Mutations in an antibody Fv modelled against a Gnk2-homologous domain-containing protein

The starting design is an antibody Fv, with a heavy chain (HC) and a light chain (LC), set against a largely helical face of a Gnk2-homologous domain-containing protein from Amygdaloideae. All structures and outcomes here come from prediction, and no affinity has been measured. Numbering is sequential along each chain.

Target sequence: MFYMWNVQEVDDPMPFNAKVKELLSGLSTKASSNPKFYATGELELSSSETLYALTQCTWDLSSSNCKKCLDNAISELPNCCDAKRGGRVVGGSCNFRYELYPIVDP

Starting Fv (VH is the HC, VL the LC): VH: QVQLQESGPELVKPGASVKISCKASGYTFTKHYISWVKQSNGKSLEWIGIIYLSSGKTNYNQKFKGKATLTVDQASSTAYMQLNSLTSEDSAVYYCVRSLYSSSSEEYWGQGTTLTVSS VL: DIVLTQSPSSIYASLGERVTLTCKASQDIFFDLNWFQQKPGKSPKTLIYRDKKLSDGVPSRFSGGGSGQDYSLTISSLEFEDIGIYYCLQTYTYPITFGGGTRLEIK

The two are predicted to dock like this:
Amino acid sequence: MFYMWNVQEVDDPMPFNAKVKELLSGLSTKASSNPKFYATGELELSSSETLYALTQCTWDLSSSNCKKCLDNAISELPNCCDAKRGGRVVGGSCNFRYELYPIVDP
Amino acid sequence: QVQLQESGPELVKPGASVKISCKASGYTFTKHYISWVKQSNGKSLEWIGIIYLSSGKTNYNQKFKGKATLTVDQASSTAYMQLNSLTSEDSAVYYCVRSLYSSSSEEYWGQGTTLTVSS
Amino acid sequence: DIVLTQSPSSIYASLGERVTLTCKASQDIFFDLNWFQQKPGKSPKTLIYRDKKLSDGVPSRFSGGGSGQDYSLTISSLEFEDIGIYYCLQTYTYPITFGGGTRLEIK
Repeated sequence: MFYMWNVQEVDDPMPFNAKVKELLSGLSTKASSNPKFYATGELELSSSETLYALTQCTWDLSSSNCKKCLDNAISELPNCCDAKRGGRVVGGSCNFRYELYPIVDP
Repeated sequence: QVQLQESGPELVKPGASVKISCKASGYTFTKHYISWVKQSNGKSLEWIGIIYLSSGKTNYNQKFKGKATLTVDQASSTAYMQLNSLTSEDSAVYYCVRSLYSSSSEEYWGQGTTLTVSS
Repeated sequence: DIVLTQSPSSIYASLGERVTLTCKASQDIFFDLNWFQQKPGKSPKTLIYRDKKLSDGVPSRFSGGGSGQDYSLTISSLEFEDIGIYYCLQTYTYPITFGGGTRLEIK
């Protein structure tokens, strides 16, 4: 797996990490039940900050294996990206990304 | 080796205040929270709040807002908890805990401070 | 607030037995569950953090696991030193909350 992260951290990690997991877990379900195996979403954190994310699987996976791949990738958040303002986990068959700015080049 | 040393036991009267200290040693430069936990009757556990050691930012359990005040002295790596307007319901053992916000380290518990509030 | 329900409340087991404790959360906590042990008159000792990561110095007979709302702690072969009370706690969201504990005794 490849990890990429923004070196900048948030001031209060616990509620932030919870919102990242919440958004990505929801997108894991959406991507795995979508014919394109792709989902994007956003979650407002405050009046001035919004969390943006995407999830993807390769098309050779079943719906259940896509969900499993994405959930396993999400379980890597503590190792990759804990408290970081942006992060990405890239596996062989799936990936996710989150940022505090719009992801314009999916 | 990470160690948390709390101040000694306290016997106080109702209505008084107390300040409990928690000195950290053996820590790395990674960022940490210090959490405070109340244990009543040797069993019931309640989280009081958390303080970020480098910035002094705090988050409190709503139940303890106005009761507890958390501060830190970065130079001495010492966290403090002040408890105000003490009643017999505040009699408990109080622990400081180094909390992780990152995946790199485990929690460490202080030895506990026994507070007895007695008329 | 997230409620953590531990079961059973007490376990009486023989040396060498496999013992499993459970902790059920009132909502998904995304693996943010820790286990700690407390012996009478002693401060707590962390056993497992982040669902299944073994704390430094904890014997390999301890293991954690679970997902979503349902988590467990297993002792593969019970030893006399394992007597004590076992607690779970969640670090997913504020306020941090604790289970009621499971008391483990040797027959």

The HC meets the target's acidic loops and the adjoining helix ends. HC Lys31 forms a salt bridge with target Glu9, HC Lys57 and Asn59 converge on target Asp12, and HC Tyr33 and Tyr101 rest against target Pro13. The LC follows the target helix from Met14 to Ser25 with Tyr94, Ile96, Tyr92, Asp32 and Phe30, while LC Arg50 lies against target Pro78 and pairs with target Asp82. Each variant is compared with the template, the best design up to that point.

Following HC p.Ser104Leu in CDR-H3, the complex is predicted to be less stable. The serine has no steady contact with the target, and with leucine the model cannot place the Fv reliably. No lost contact explains this, though a bulkier side chain may disturb the loop.

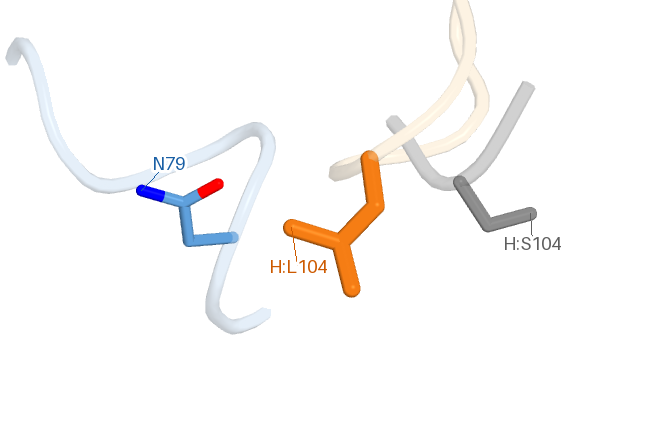
HC p.Ser104Leu near target Asn79, with the old side chain in gray, the new one in orange and target residues in blue. Only one of the repeated predictions is pictured each time, with dashes for its possible hydrogen bonds; the description keeps to bonds found in a majority of the models.

Per the model, HC p.Tyr101Glu, also in CDR-H3, probably impairs recognition severely. The tyrosine hydrogen-bonds to target Glu9 and lies against target Pro13 and Ala83, whereas the glutamate variant has no dependable binding mode. Losing the ring and bringing a negative charge to an acidic surface could both contribute.

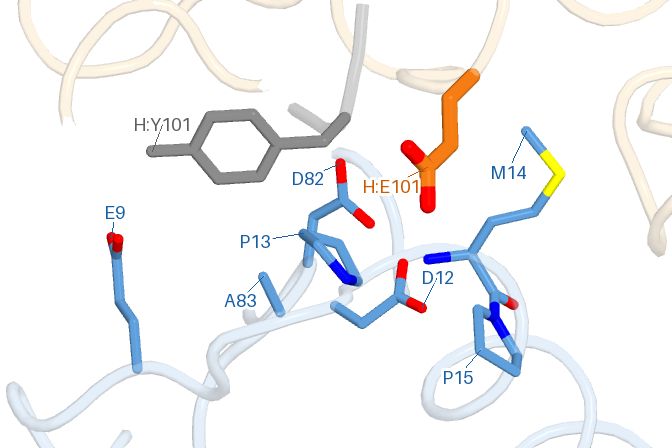
HC p.Tyr101Glu laid onto the earlier design's pose, with target Glu9, Asp12, Pro13, Met14, Pro15, Asp82 and Ala83.

With LC p.Asp32Glu in CDR-L1, predicted binding is diminished. Both acids form a salt bridge with target Lys21, but the variant loses the hydrogen bond from HC Tyr101 to target Glu9. Accommodating the extra methylene may strain the fit elsewhere.

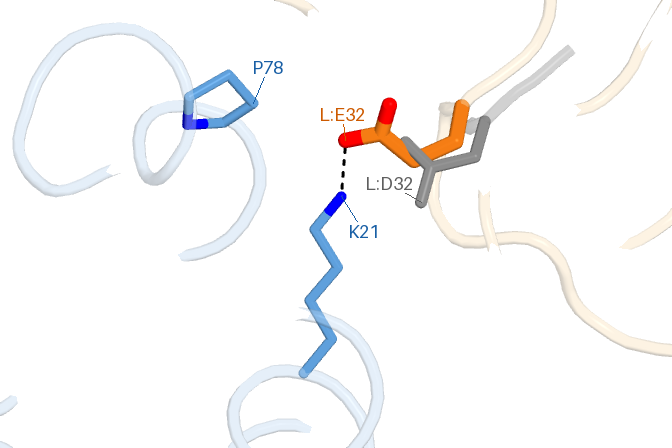
LC p.Asp32Glu with target Lys21 and Pro78.

Following LC p.Tyr92Thr in CDR-L3, the modelled complex is much less stable. Tyrosine covers target Ala18 and hydrogen-bonds to its backbone; with threonine, the position of the Fv becomes uncertain. The short, branched side chain presumably cannot cover the helix as the ring does.

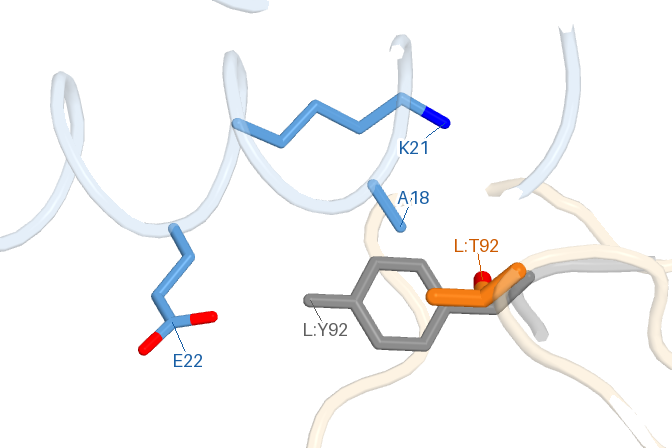
LC p.Tyr92Thr with target Ala18, Lys21 and Glu22.

According to the model, LC p.Asp51Ala in CDR-L2 probably enhances recognition. Neither residue makes a steady contact with the target, so the interface offers no direct explanation. Removing a negative charge may suit this acidic face, or may alter how the loop presents LC Arg50. This variant becomes the template.

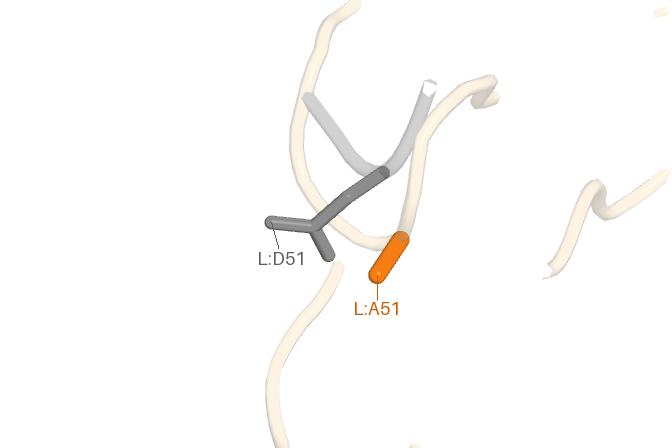
LC p.Asp51Ala, with no target residue close enough to be drawn.

In mutant HC p.Ser54Lys, predicted binding is greatly diminished. This CDR-H2 serine does not engage the target, and the lysine variant yields no trustworthy placement. A positive charge near target Glu9 might seem attractive, but the loop may depend on a small residue here. The contacts leave the cause open.

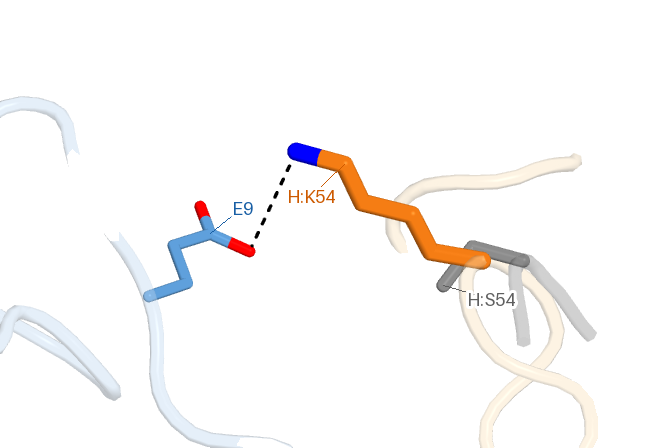
HC p.Ser54Lys with target Glu9.

Following HC p.Thr58Ile in CDR-H2, the complex is computed to be more stable. Position 58 has no steady target contact before or after, but nearby HC Ser55 now lies against target Asp11 and hydrogen-bonds to its backbone. The effect appears indirect: isoleucine keeps threonine's branched shape while adding nonpolar bulk, which may help seat the loop. The template now carries both LC p.Asp51Ala and HC p.Thr58Ile.

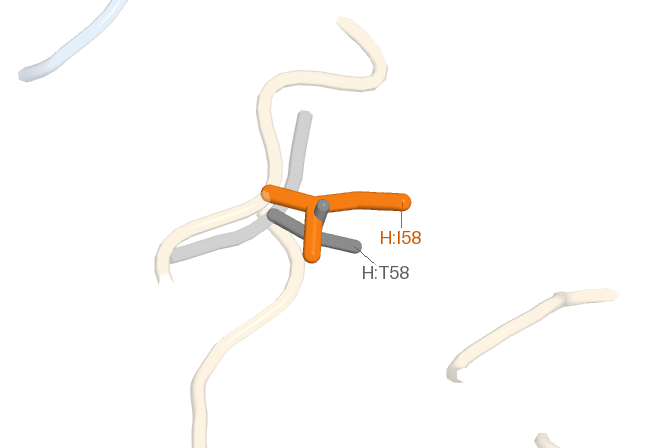
HC p.Thr58Ile, with no target residue near enough to be shown.

Per the model, LC p.Asp32Glu, repeated on this template, probably impairs recognition. This time the salt bridge with target Lys21 is lost, the glutamate rests against target Ala18, and LC Phe30 also loses contact with that lysine. The structural details differ between the two backgrounds, but both results suggest that side-chain length matters here even when charge is conserved.

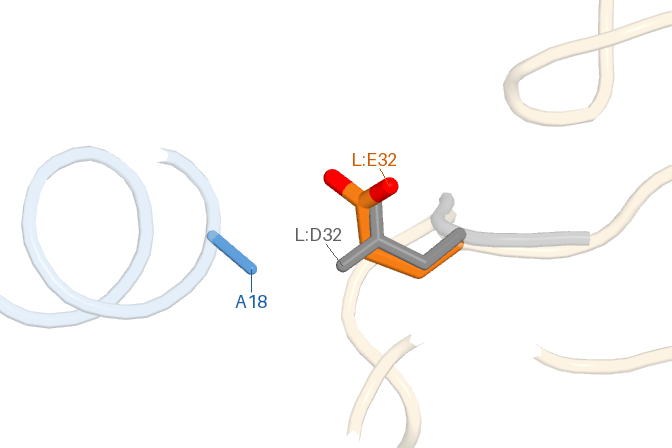
LC p.Asp32Glu with target Ala18, the old binder laid onto the new pose.

With LC p.Tyr92Phe, predicted binding is essentially preserved. The hydrogen bond to the backbone of target Ala18 disappears with the hydroxyl, but the ring still covers that residue, and both it and LC Phe30 now touch target Glu22. The hydroxyl therefore seems dispensable, or its loss is offset by the new packing. The template keeps tyrosine.

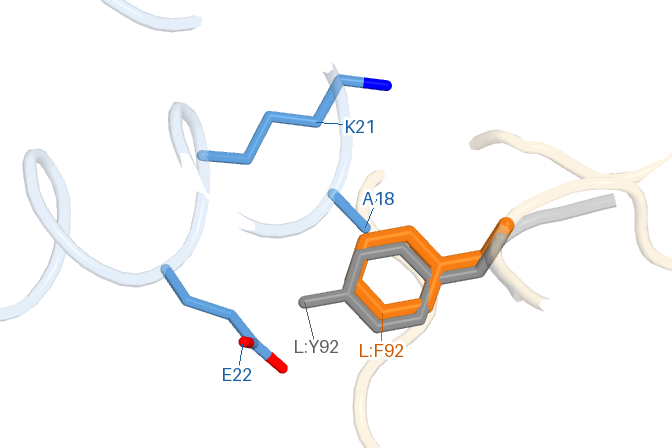
LC p.Tyr92Phe with target Ala18, Lys21 and Glu22.

Following HC p.Tyr101Phe, the modelled complex is far less stable. In the present template the tyrosine lies against target Asp82. Phenylalanine instead settles on target Pro13 and Met14, while HC Tyr33 gains contact with target Pro13 and HC Ser103 with target Pro78. This added packing does not compensate. Since glutamate also fares badly, the position seems to need both a ring and a polar tip, although the template shows no steady hydrogen bond from that hydroxyl.

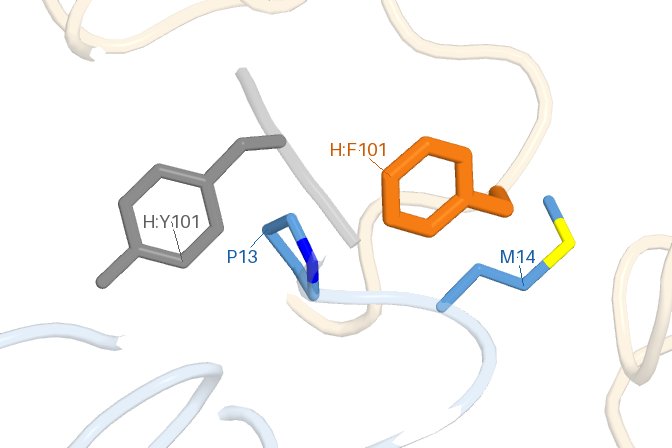
HC p.Tyr101Phe with target Pro13 and Met14, the old binder laid onto the new pose.

The model indicates that HC p.Glu106Gln in CDR-H3 probably impairs recognition. Neither side chain steadily touches the target. HC Tyr101 gains contact with target Met14 and hydrogen bonds to target Asn17 and Asp82, so the contacts do not account for the decline. The glutamate may help organize its own loop; in any case, removing an acid from the Fv is not always favorable. The template is unchanged.

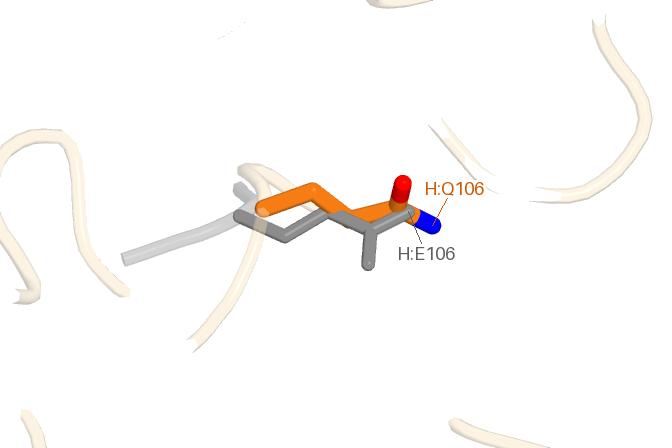
HC p.Glu106Gln, with no target residue close enough to be drawn.

In mutant LC p.Tyr92Leu, computed binding is diminished. Leucine still touches target Ala18 but cannot make tyrosine's hydrogen bond to the backbone. Phenylalanine lacks that bond too and is tolerated, so the likelier cause is the loss of a broad, flat ring, which also fits the threonine result.

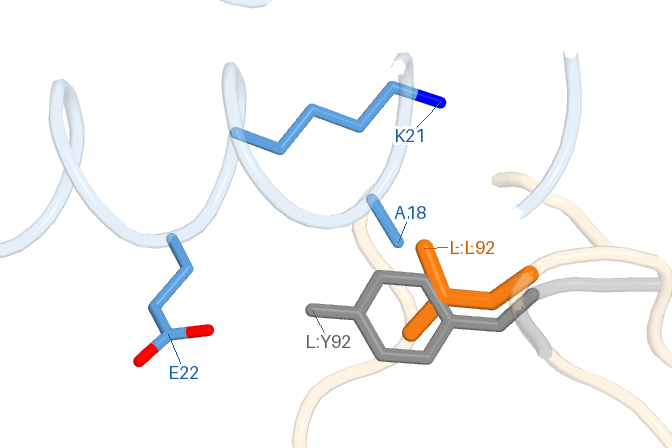
LC p.Tyr92Leu with target Ala18, Lys21 and Glu22.

Following HC p.Lys57Ile in CDR-H2, the complex is expected to be much less stable. Lysine lies against target Asp12; isoleucine touches both target Asp11 and Asp12, and HC Tyr33 gains contact with target Pro13. Although the lysine forms no steady salt bridge, its charge plausibly complements these aspartates, whereas a hydrocarbon screens them from water without offering a polar partner.

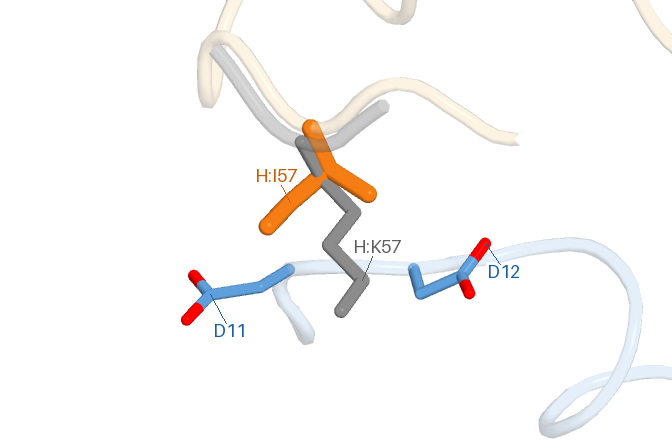
HC p.Lys57Ile with target Asp11 and Asp12.

Per the model, LC p.Tyr94Gln in CDR-L3 probably impairs recognition to a large degree. Tyrosine hydrogen-bonds to target Asp12 while resting on target Met14 and Pro15. Glutamine retains only the methionine contact, and the Fv shifts on the target. A flexible amide apparently cannot replace a rigid ring that covers a nonpolar patch and holds a hydroxyl at its edge.

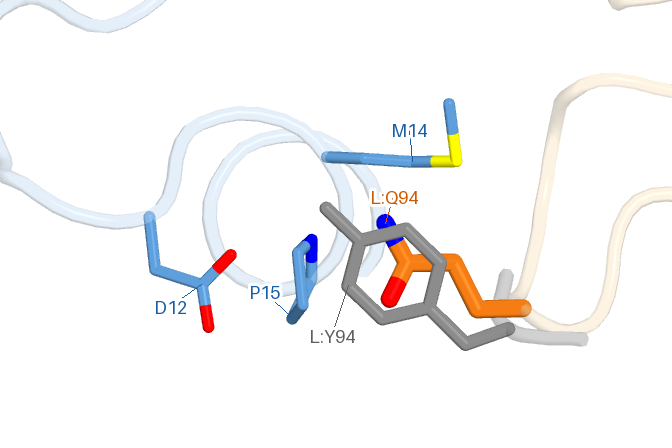
LC p.Tyr94Gln with target Asp12, Met14 and Pro15.

With HC p.Asn59Ile in CDR-H2, predicted binding is sharply diminished. The asparagine's hydrogen bond to target Asp12 gives way to simple packing. As at HC position 57, a nonpolar group beside this carboxylate is a likely liability, and here it also removes a direct donor.

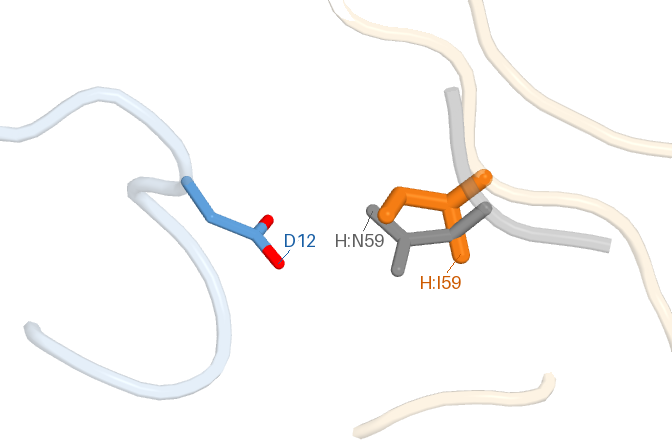
HC p.Asn59Ile with target Asp12.

The best design overall combines LC p.Asp51Ala and HC p.Thr58Ile. It is predicted to bind far better than the starting Fv, with a confidently modelled interface, although neither mutated residue steadily contacts the target. Relative to the start, the HC no longer engages target Glu9 and gains a hold on target Asp11. HC Tyr52 now rests on target Pro13, and HC Ser104 joins LC Arg50 against target Pro78.

Final Fv: VH: QVQLQESGPELVKPGASVKISCKASGYTFTKHYISWVKQSNGKSLEWIGIIYLSSGKINYNQKFKGKATLTVDQASSTAYMQLNSLTSEDSAVYYCVRSLYSSSSEEYWGQGTTLTVSS VL: DIVLTQSPSSIYASLGERVTLTCKASQDIFFDLNWFQQKPGKSPKTLIYRAKKLSDGVPSRFSGGGSGQDYSLTISSLEFEDIGIYYCLQTYTYPITFGGGTRLEIK

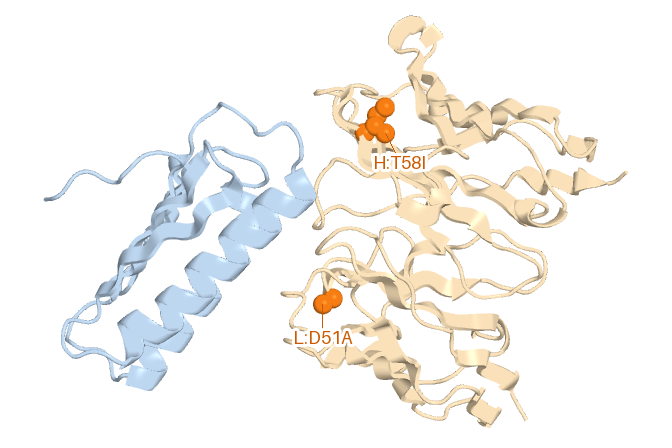
The whole final complex, with the target in pale blue, the binder in pale orange and the side chains that differ from the start as orange spheres.

The predictions favor a binder that meets this target's acidic loop with polar groups and its neighboring helix with aromatic rings. Target Asp12 is central, calling for lysine at HC 57, a hydrogen-bond donor such as asparagine at HC 59, and tyrosine at LC 94, which also covers target Met14 and Pro15. Target Ala18 is best covered by tyrosine or phenylalanine at LC 92, target Lys21 pairs best with the short aspartate at LC 32, and HC 101 favors tyrosine beside target Asp82. Away from direct contact, the model prefers alanine at LC 51, isoleucine at HC 58 and the original glutamate at HC 106. It disfavors nonpolar replacements beside target Asp12, nonaromatic residues in place of the tyrosines at LC 92, LC 94 and HC 101, loss of the HC 101 hydroxyl, a longer acid at LC 32, and the larger side chains tried in place of HC Ser54 and Ser104.